# Side-chain replacements in an antibody Fv directed at a Cytophagales DUF3263 protein

A helical leucine offered a hydrophobic foothold beside a glycine-rich loop on the target, a DUF3263 domain-containing protein from Cytophagales. Nothing here was measured; all structures and outcomes were computed.

Target sequence: MVVSKNIEQSLRERLAQTEGGIKAAAALGGISERAAQKIMRFENVTQPTYDAFINGLDRLELAELQRRQENERKAVSKSLVA

Starting Fv: VH: EVQLEQSGAELMKPGASVKISCKATGYTDTYYIEEWIKQRPGHSLEWIGEIVEFLDFIYYNEKVKGKVTFTADASSNTAYMQLSSLTSEDSAVYYCARKENGNVYWGQGTTLTVSS VL: DIELTQSPATLSVTPGDSVSLSCRASQSVSFYLHWYQQKSHESPRLLIKYASELESGIPSRFSGSGSGTDFTLSINSVETEDFGVYFCQQSRSLPITFGGGTKLDIK

Numbering runs sequentially along each chain. Initially, that leucine, target L28, lay against heavy-chain I33, V52 and F54, while heavy-chain D29 and E50 formed salt bridges with target K23 and R59, respectively. Each mutant was built from and compared with the incumbent, the best design so far.

## Mutant 1

Light-chain S52N with S91T was predicted to be a neutral change. Position 52 made no stable target contact, and either small hydroxyl side chain at 91 only grazed target N55. Neither replacement was kept.

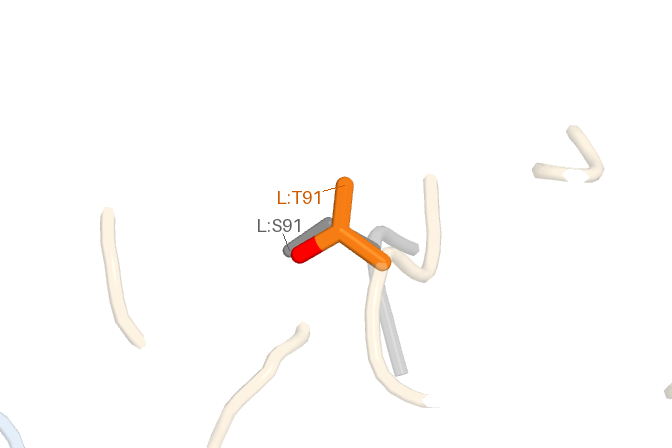
Light-chain S91T, old side chain gray and new orange, with no target residue (blue in other close-ups) near enough to draw. These views use one predicted model apiece and draw its polar contacts as dashes; the text follows the consensus of the predictions, so the two can differ.

## Mutant 2

The predicted effect of heavy-chain G102K on binding was severely detrimental. This CDR-H3 glycine had skimmed target G30, I31 and S32, and the mutant, which was rejected, could not be placed reliably. A long, charged side chain probably crowded that loop.

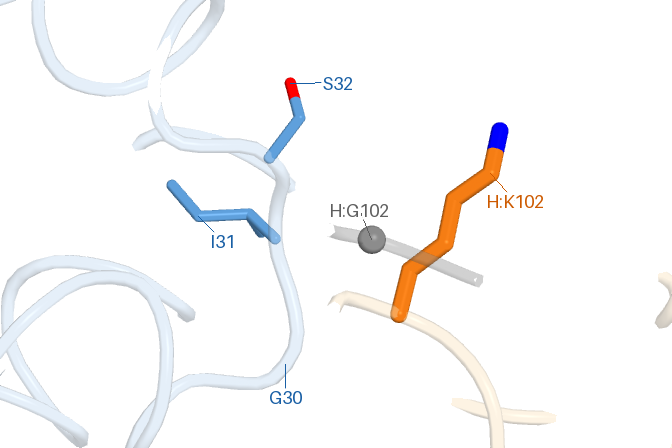
Heavy-chain G102K beside target G30, I31 and S32.

## Mutant 3

Against the incumbent, heavy-chain N101D with light-chain S91T and R92Y was predicted to bind about equally. Aspartate preserved the similarly shaped asparagine's packing on target S32 and hydrogen bond to the target E33 backbone. Light-chain Y92, like arginine, merely brushed target N55, while T91 made no stable contact. The incumbent stayed.

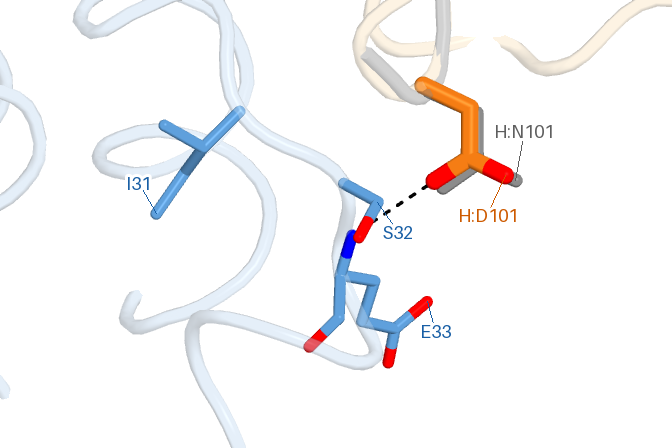
Heavy-chain N101D beside target I31, S32 and E33.

## Mutant 4

With heavy-chain Y31Q and light-chain Y50V, predicted affinity fell sharply. Heavy-chain Y31 had rested on target G20, K23 and A24. Light-chain Y50 had hydrogen-bonded to the target G29 and G30 backbone and covered target I31, P48 and A52. Losing these rings and hydroxyls plausibly explained why no reliable complex emerged, and both tyrosines were retained.

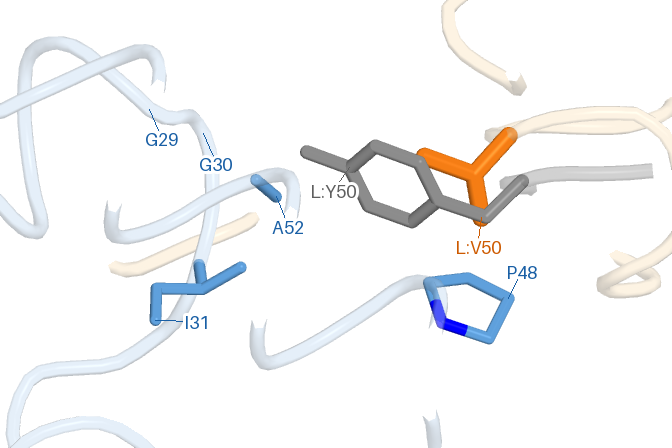
Light-chain Y50V beside target G29, G30, I31, P48 and A52.

## Mutant 5

Modelled target engagement by heavy-chain G102Y with light-chain F31L waned greatly. The binding geometry became uncertain, and the pair was discarded. Tyrosine may have crowded the target loop, or leucine may have substituted poorly for the ring lying on target P48.

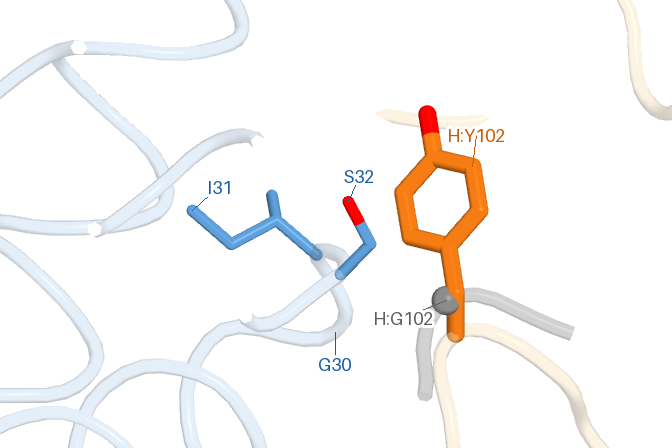
Heavy-chain G102Y beside target G30, I31 and S32.

## Mutant 6

Heavy-chain E34L with N101D was a predicted improvement and became the incumbent. Position 34 made no stable target contact in either form, and D101 kept asparagine's interactions with target S32 and E33. Heavy-chain Y31 lost its packing on target G20, as did light-chain Y50 on target I31. The contacts did not explain the gain, and neither replacement was tested alone.

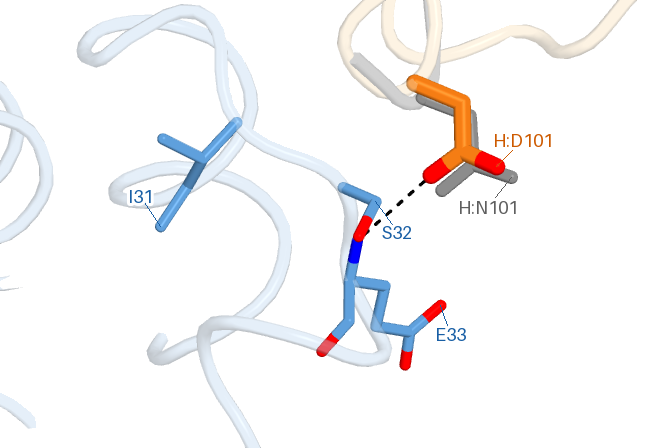
Heavy-chain N101D beside target I31, S32 and E33.

## Mutant 7

The computed effect of light-chain R92Y on binding was neutral. In this incumbent, the CDR-L3 arginine hydrogen-bonded to target N55, which tyrosine only grazed, while heavy-chain Y31 regained target G20. These shifts may have offset each other, and arginine stayed.

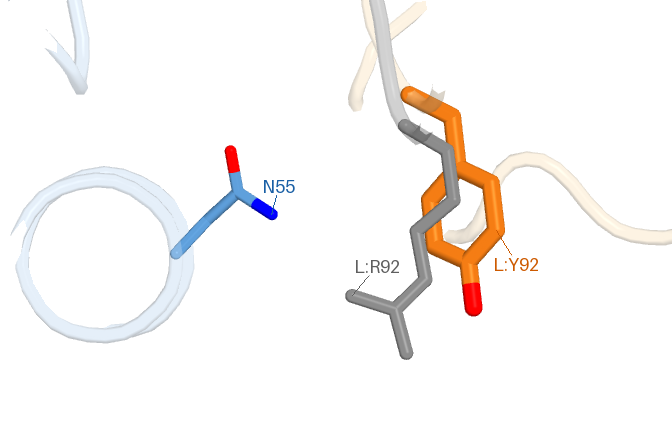
Light-chain R92Y beside target N55.

## Mutant 8

Light-chain L94N and the incumbent were predicted to bind about equally. Leucine had only brushed target R59, and asparagine made no lasting contact, so little was apparently at stake. The replacement was dropped.

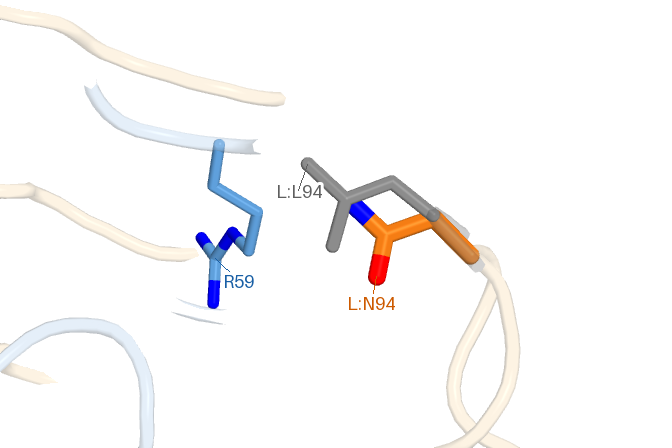
Light-chain L94N beside target R59.

## Mutant 9

With heavy-chain F57L and G102Y plus light-chain L94E, computed affinity decreased steeply. Heavy-chain F57 had rested on target A63, and light-chain L94 near target R59, but this rejected mutant gave no dependable structure. Added bulk at heavy-chain 102 was again a plausible cause, though not isolated.

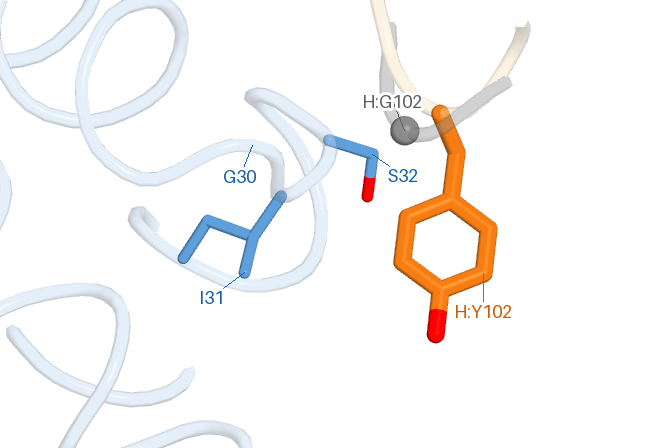
Heavy-chain G102Y beside target G30, I31 and S32.

## Mutant 10

Predicted target engagement by heavy-chain Y31A waned drastically. The CDR-H1 ring had lain across target K23 and A24, and without it the Fv could not be positioned confidently. A methyl group presumably covered too little of that helix, and tyrosine was retained.

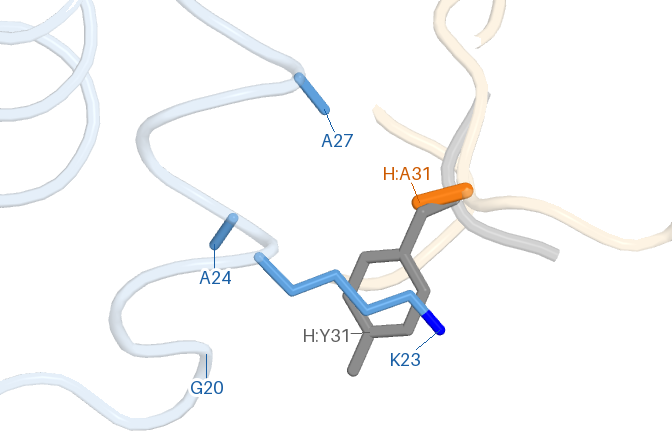
Heavy-chain Y31A beside target G20, K23, A24 and A27.

## Mutant 11

Heavy-chain Y31F with L55E was a predicted setback and was not kept. Heavy-chain L55 had packed against target L60, its backbone hydrogen-bonding to target R67, whereas the mutant's placement was uncertain. Charge beside a hydrophobic partner may have been costly, as may the loss of the tyrosine hydroxyl.

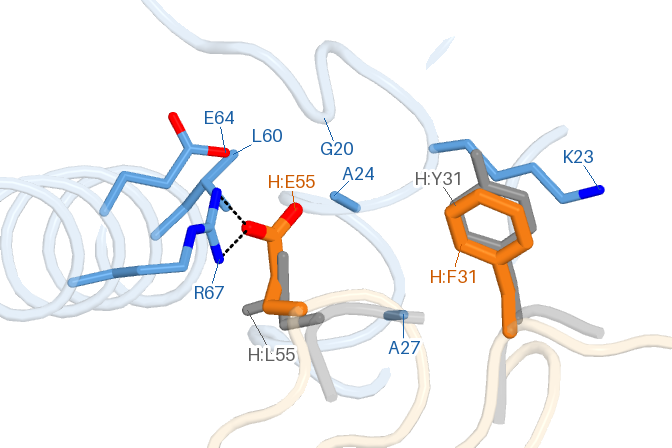
Heavy-chain L55E and Y31F with target residues including K23, A24, L60 and R67.

## Mutant 12

The modelled effect of heavy-chain L55A with F57I on binding was detrimental. In CDR-H2, isoleucine still touched target A63, and alanine kept the backbone hydrogen bond to target R67 but no longer reached target L60. Lost hydrophobic packing was a likely cause, and the incumbent stood.

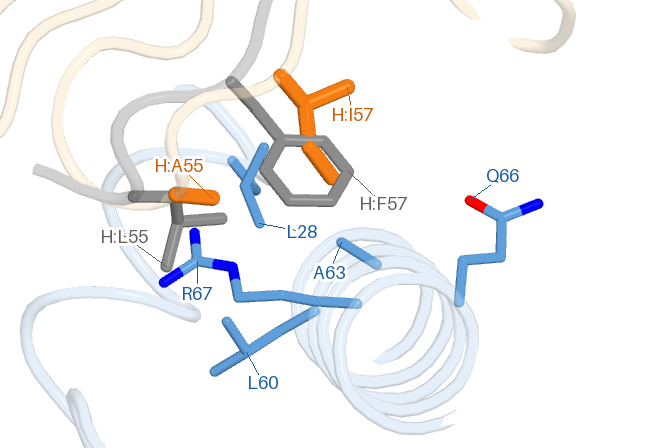
Heavy-chain L55A and F57I beside target L28, L60, A63, Q66 and R67.

## Mutant 13

Against the incumbent, heavy-chain F57K with light-chain L94Y was predicted to bind tighter, and both were adopted. Lysine left target A63 and only grazed target Q66, while tyrosine hydrogen-bonded to target R59. Heavy-chain V52 and L55 lost their packing on target L28 and L60, respectively. The new bond may have compensated, but neither replacement could be credited separately.

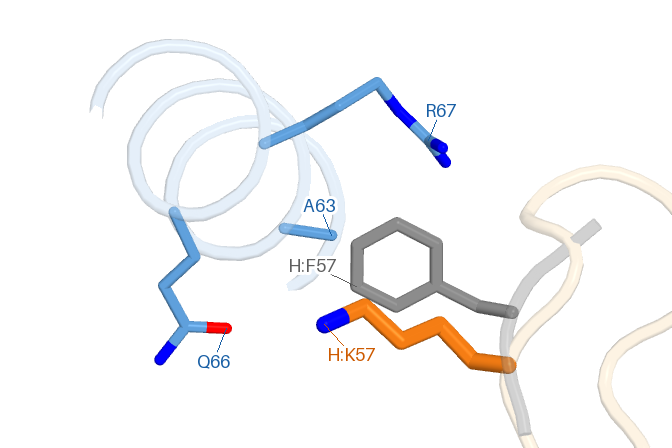
Heavy-chain F57K beside target A63, Q66 and R67.

## Mutant 14

With heavy-chain Y31D, F54M and L55F, expected affinity dropped far below the incumbent's. Heavy-chain Y31 had covered target G20, K23 and A24; F54 had covered target A24, A27 and L28; and L55 had come to rest on target L28. No trustworthy complex emerged, perhaps because this nonpolar fit was disrupted, and the set was rejected.

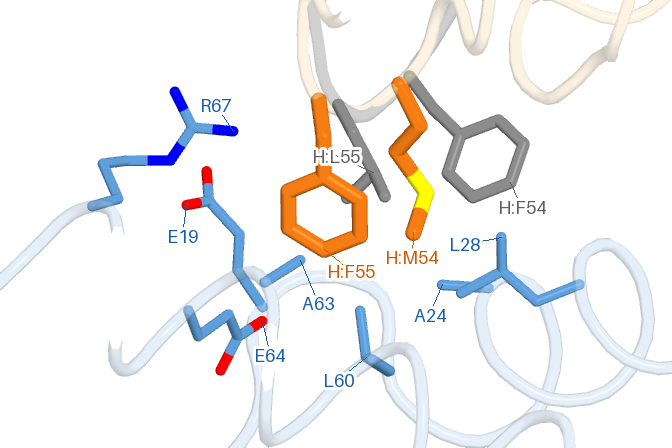
Heavy-chain F54M and L55F, laid onto the earlier design's pose, with target residues including A24, L28 and L60.

## Mutant 15

Predicted target engagement by light-chain Y32S intensified, making it the incumbent. Tyrosine had packed against target N55 and hydrogen-bonded to the target D51 backbone, whereas serine made no stable contact. Light-chain F31 gained packing on target Q47, and light-chain E53 lost its hydrogen bond to target T46. The smaller residue may have let CDR-L1 settle better, although the contacts alone did not explain the gain.

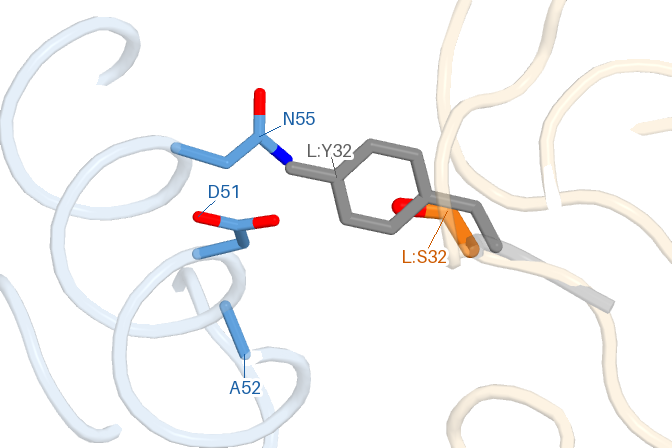
Light-chain Y32S beside target D51, A52 and N55.

## Mutant 16

Heavy-chain Y32H with light-chain R92Y and Y94L was a computed improvement and was carried forward. Light-chain Y92 now packed against target N55 and hydrogen-bonded to it through its own backbone, while the restored L94 exchanged tyrosine's hydrogen bond to target R59 for packing. Heavy-chain position 32 still made no stable contact. Heavy-chain D29 lost its salt bridge to target K23, and light-chain F31 its packing on target D51. R92Y had earlier been neutral, so any benefit from it probably depended on its surroundings.

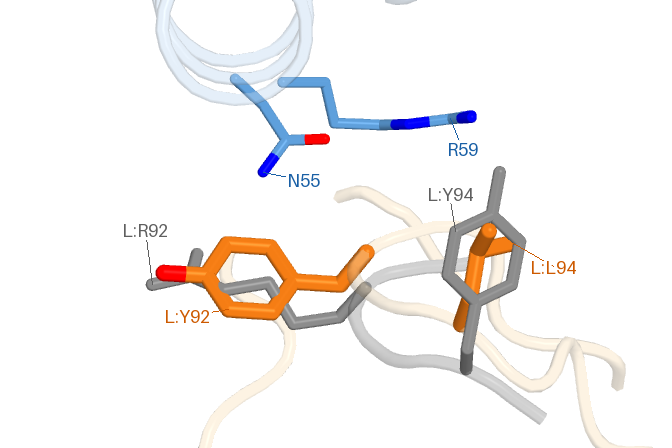
Light-chain R92Y and Y94L beside target N55 and R59.

## Mutant 17

The predicted effect of heavy-chain I33E on binding was detrimental. Glutamate still touched target L28 and added a salt bridge to target R59, which lost its packing with light-chain L94. Heavy-chain D29 also regained target K23. Burying a charge beside leucine probably cost more than the salt bridges returned, and isoleucine stayed.

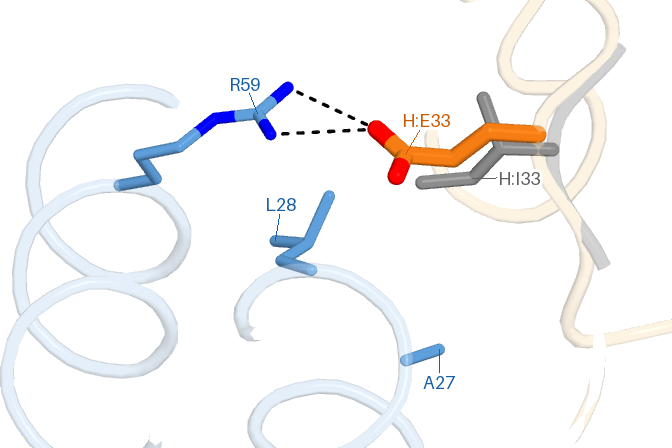
Heavy-chain I33E beside target A27, L28 and R59.

## Mutant 18

Against the incumbent, heavy-chain Y31F with G102Y was predicted to bind more weakly and was rejected. Phenylalanine kept target K23 and A24 and added A27. Tyrosine fitted against target G30 and I31 this time, but heavy-chain D101 lost its hydrogen bond to the target E33 backbone, suggesting that accommodating the ring displaced CDR-H3.

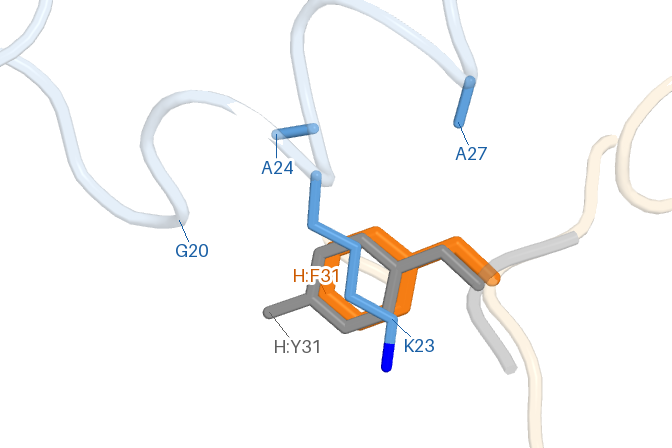
Heavy-chain Y31F beside target G20, K23, A24 and A27.

## The resulting design and the target's preferences

Mutant 16 was the best overall, with a confidently modelled interface and far better predicted binding than the starting Fv. It carried heavy-chain Y32H, E34L, F57K and N101D, and light-chain Y32S and R92Y.

Final Fv: VH: EVQLEQSGAELMKPGASVKISCKATGYTDTYHILEWIKQRPGHSLEWIGEIVEFLDKIYYNEKVKGKVTFTADASSNTAYMQLSSLTSEDSAVYYCARKEDGNVYWGQGTTLTVSS VL: DIELTQSPATLSVTPGDSVSLSCRASQSVSFSLHWYQQKSHESPRLLIKYASELESGIPSRFSGSGSGTDFTLSINSVETEDFGVYFCQQSYSLPITFGGGTKLDIK

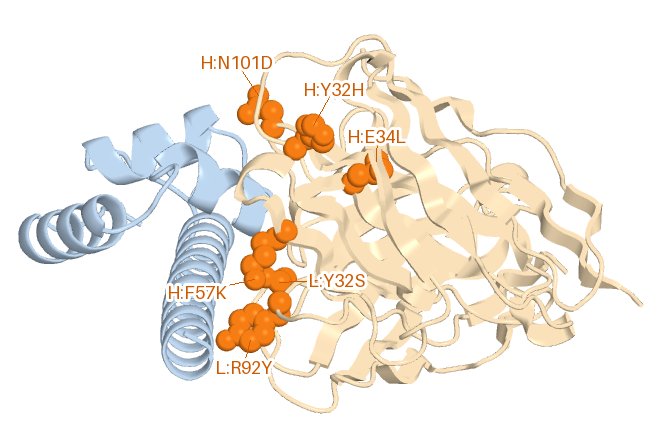
The final complex, target pale blue and binder pale orange, with side chains that differ from the start as orange spheres.

The predictions favored aromatic and aliphatic cover over target K23, A24, A27 and L28, supplied by heavy-chain Y31, I33, F54 and L55. At the adjoining target loop, they favored glycine at heavy-chain 102, with light-chain Y50 and heavy-chain D101 (or asparagine) hydrogen-bonding to the target backbone. Target R59 was met by acidic heavy-chain E50 and nonpolar light-chain L94, and target P48 and N55 by the rings of light-chain F31 and Y92. Serine was preferred to tyrosine at light-chain 32.

The predictions most directly disfavored truncating heavy-chain Y31, or introducing lysine at heavy-chain 102 or glutamate at heavy-chain 33, even when the glutamate gained a salt bridge. Combined replacements also argued, less conclusively, against tyrosine at heavy-chain 102, shortening or charging heavy-chain L55, and removing the rings of heavy-chain F54 or light-chain Y50.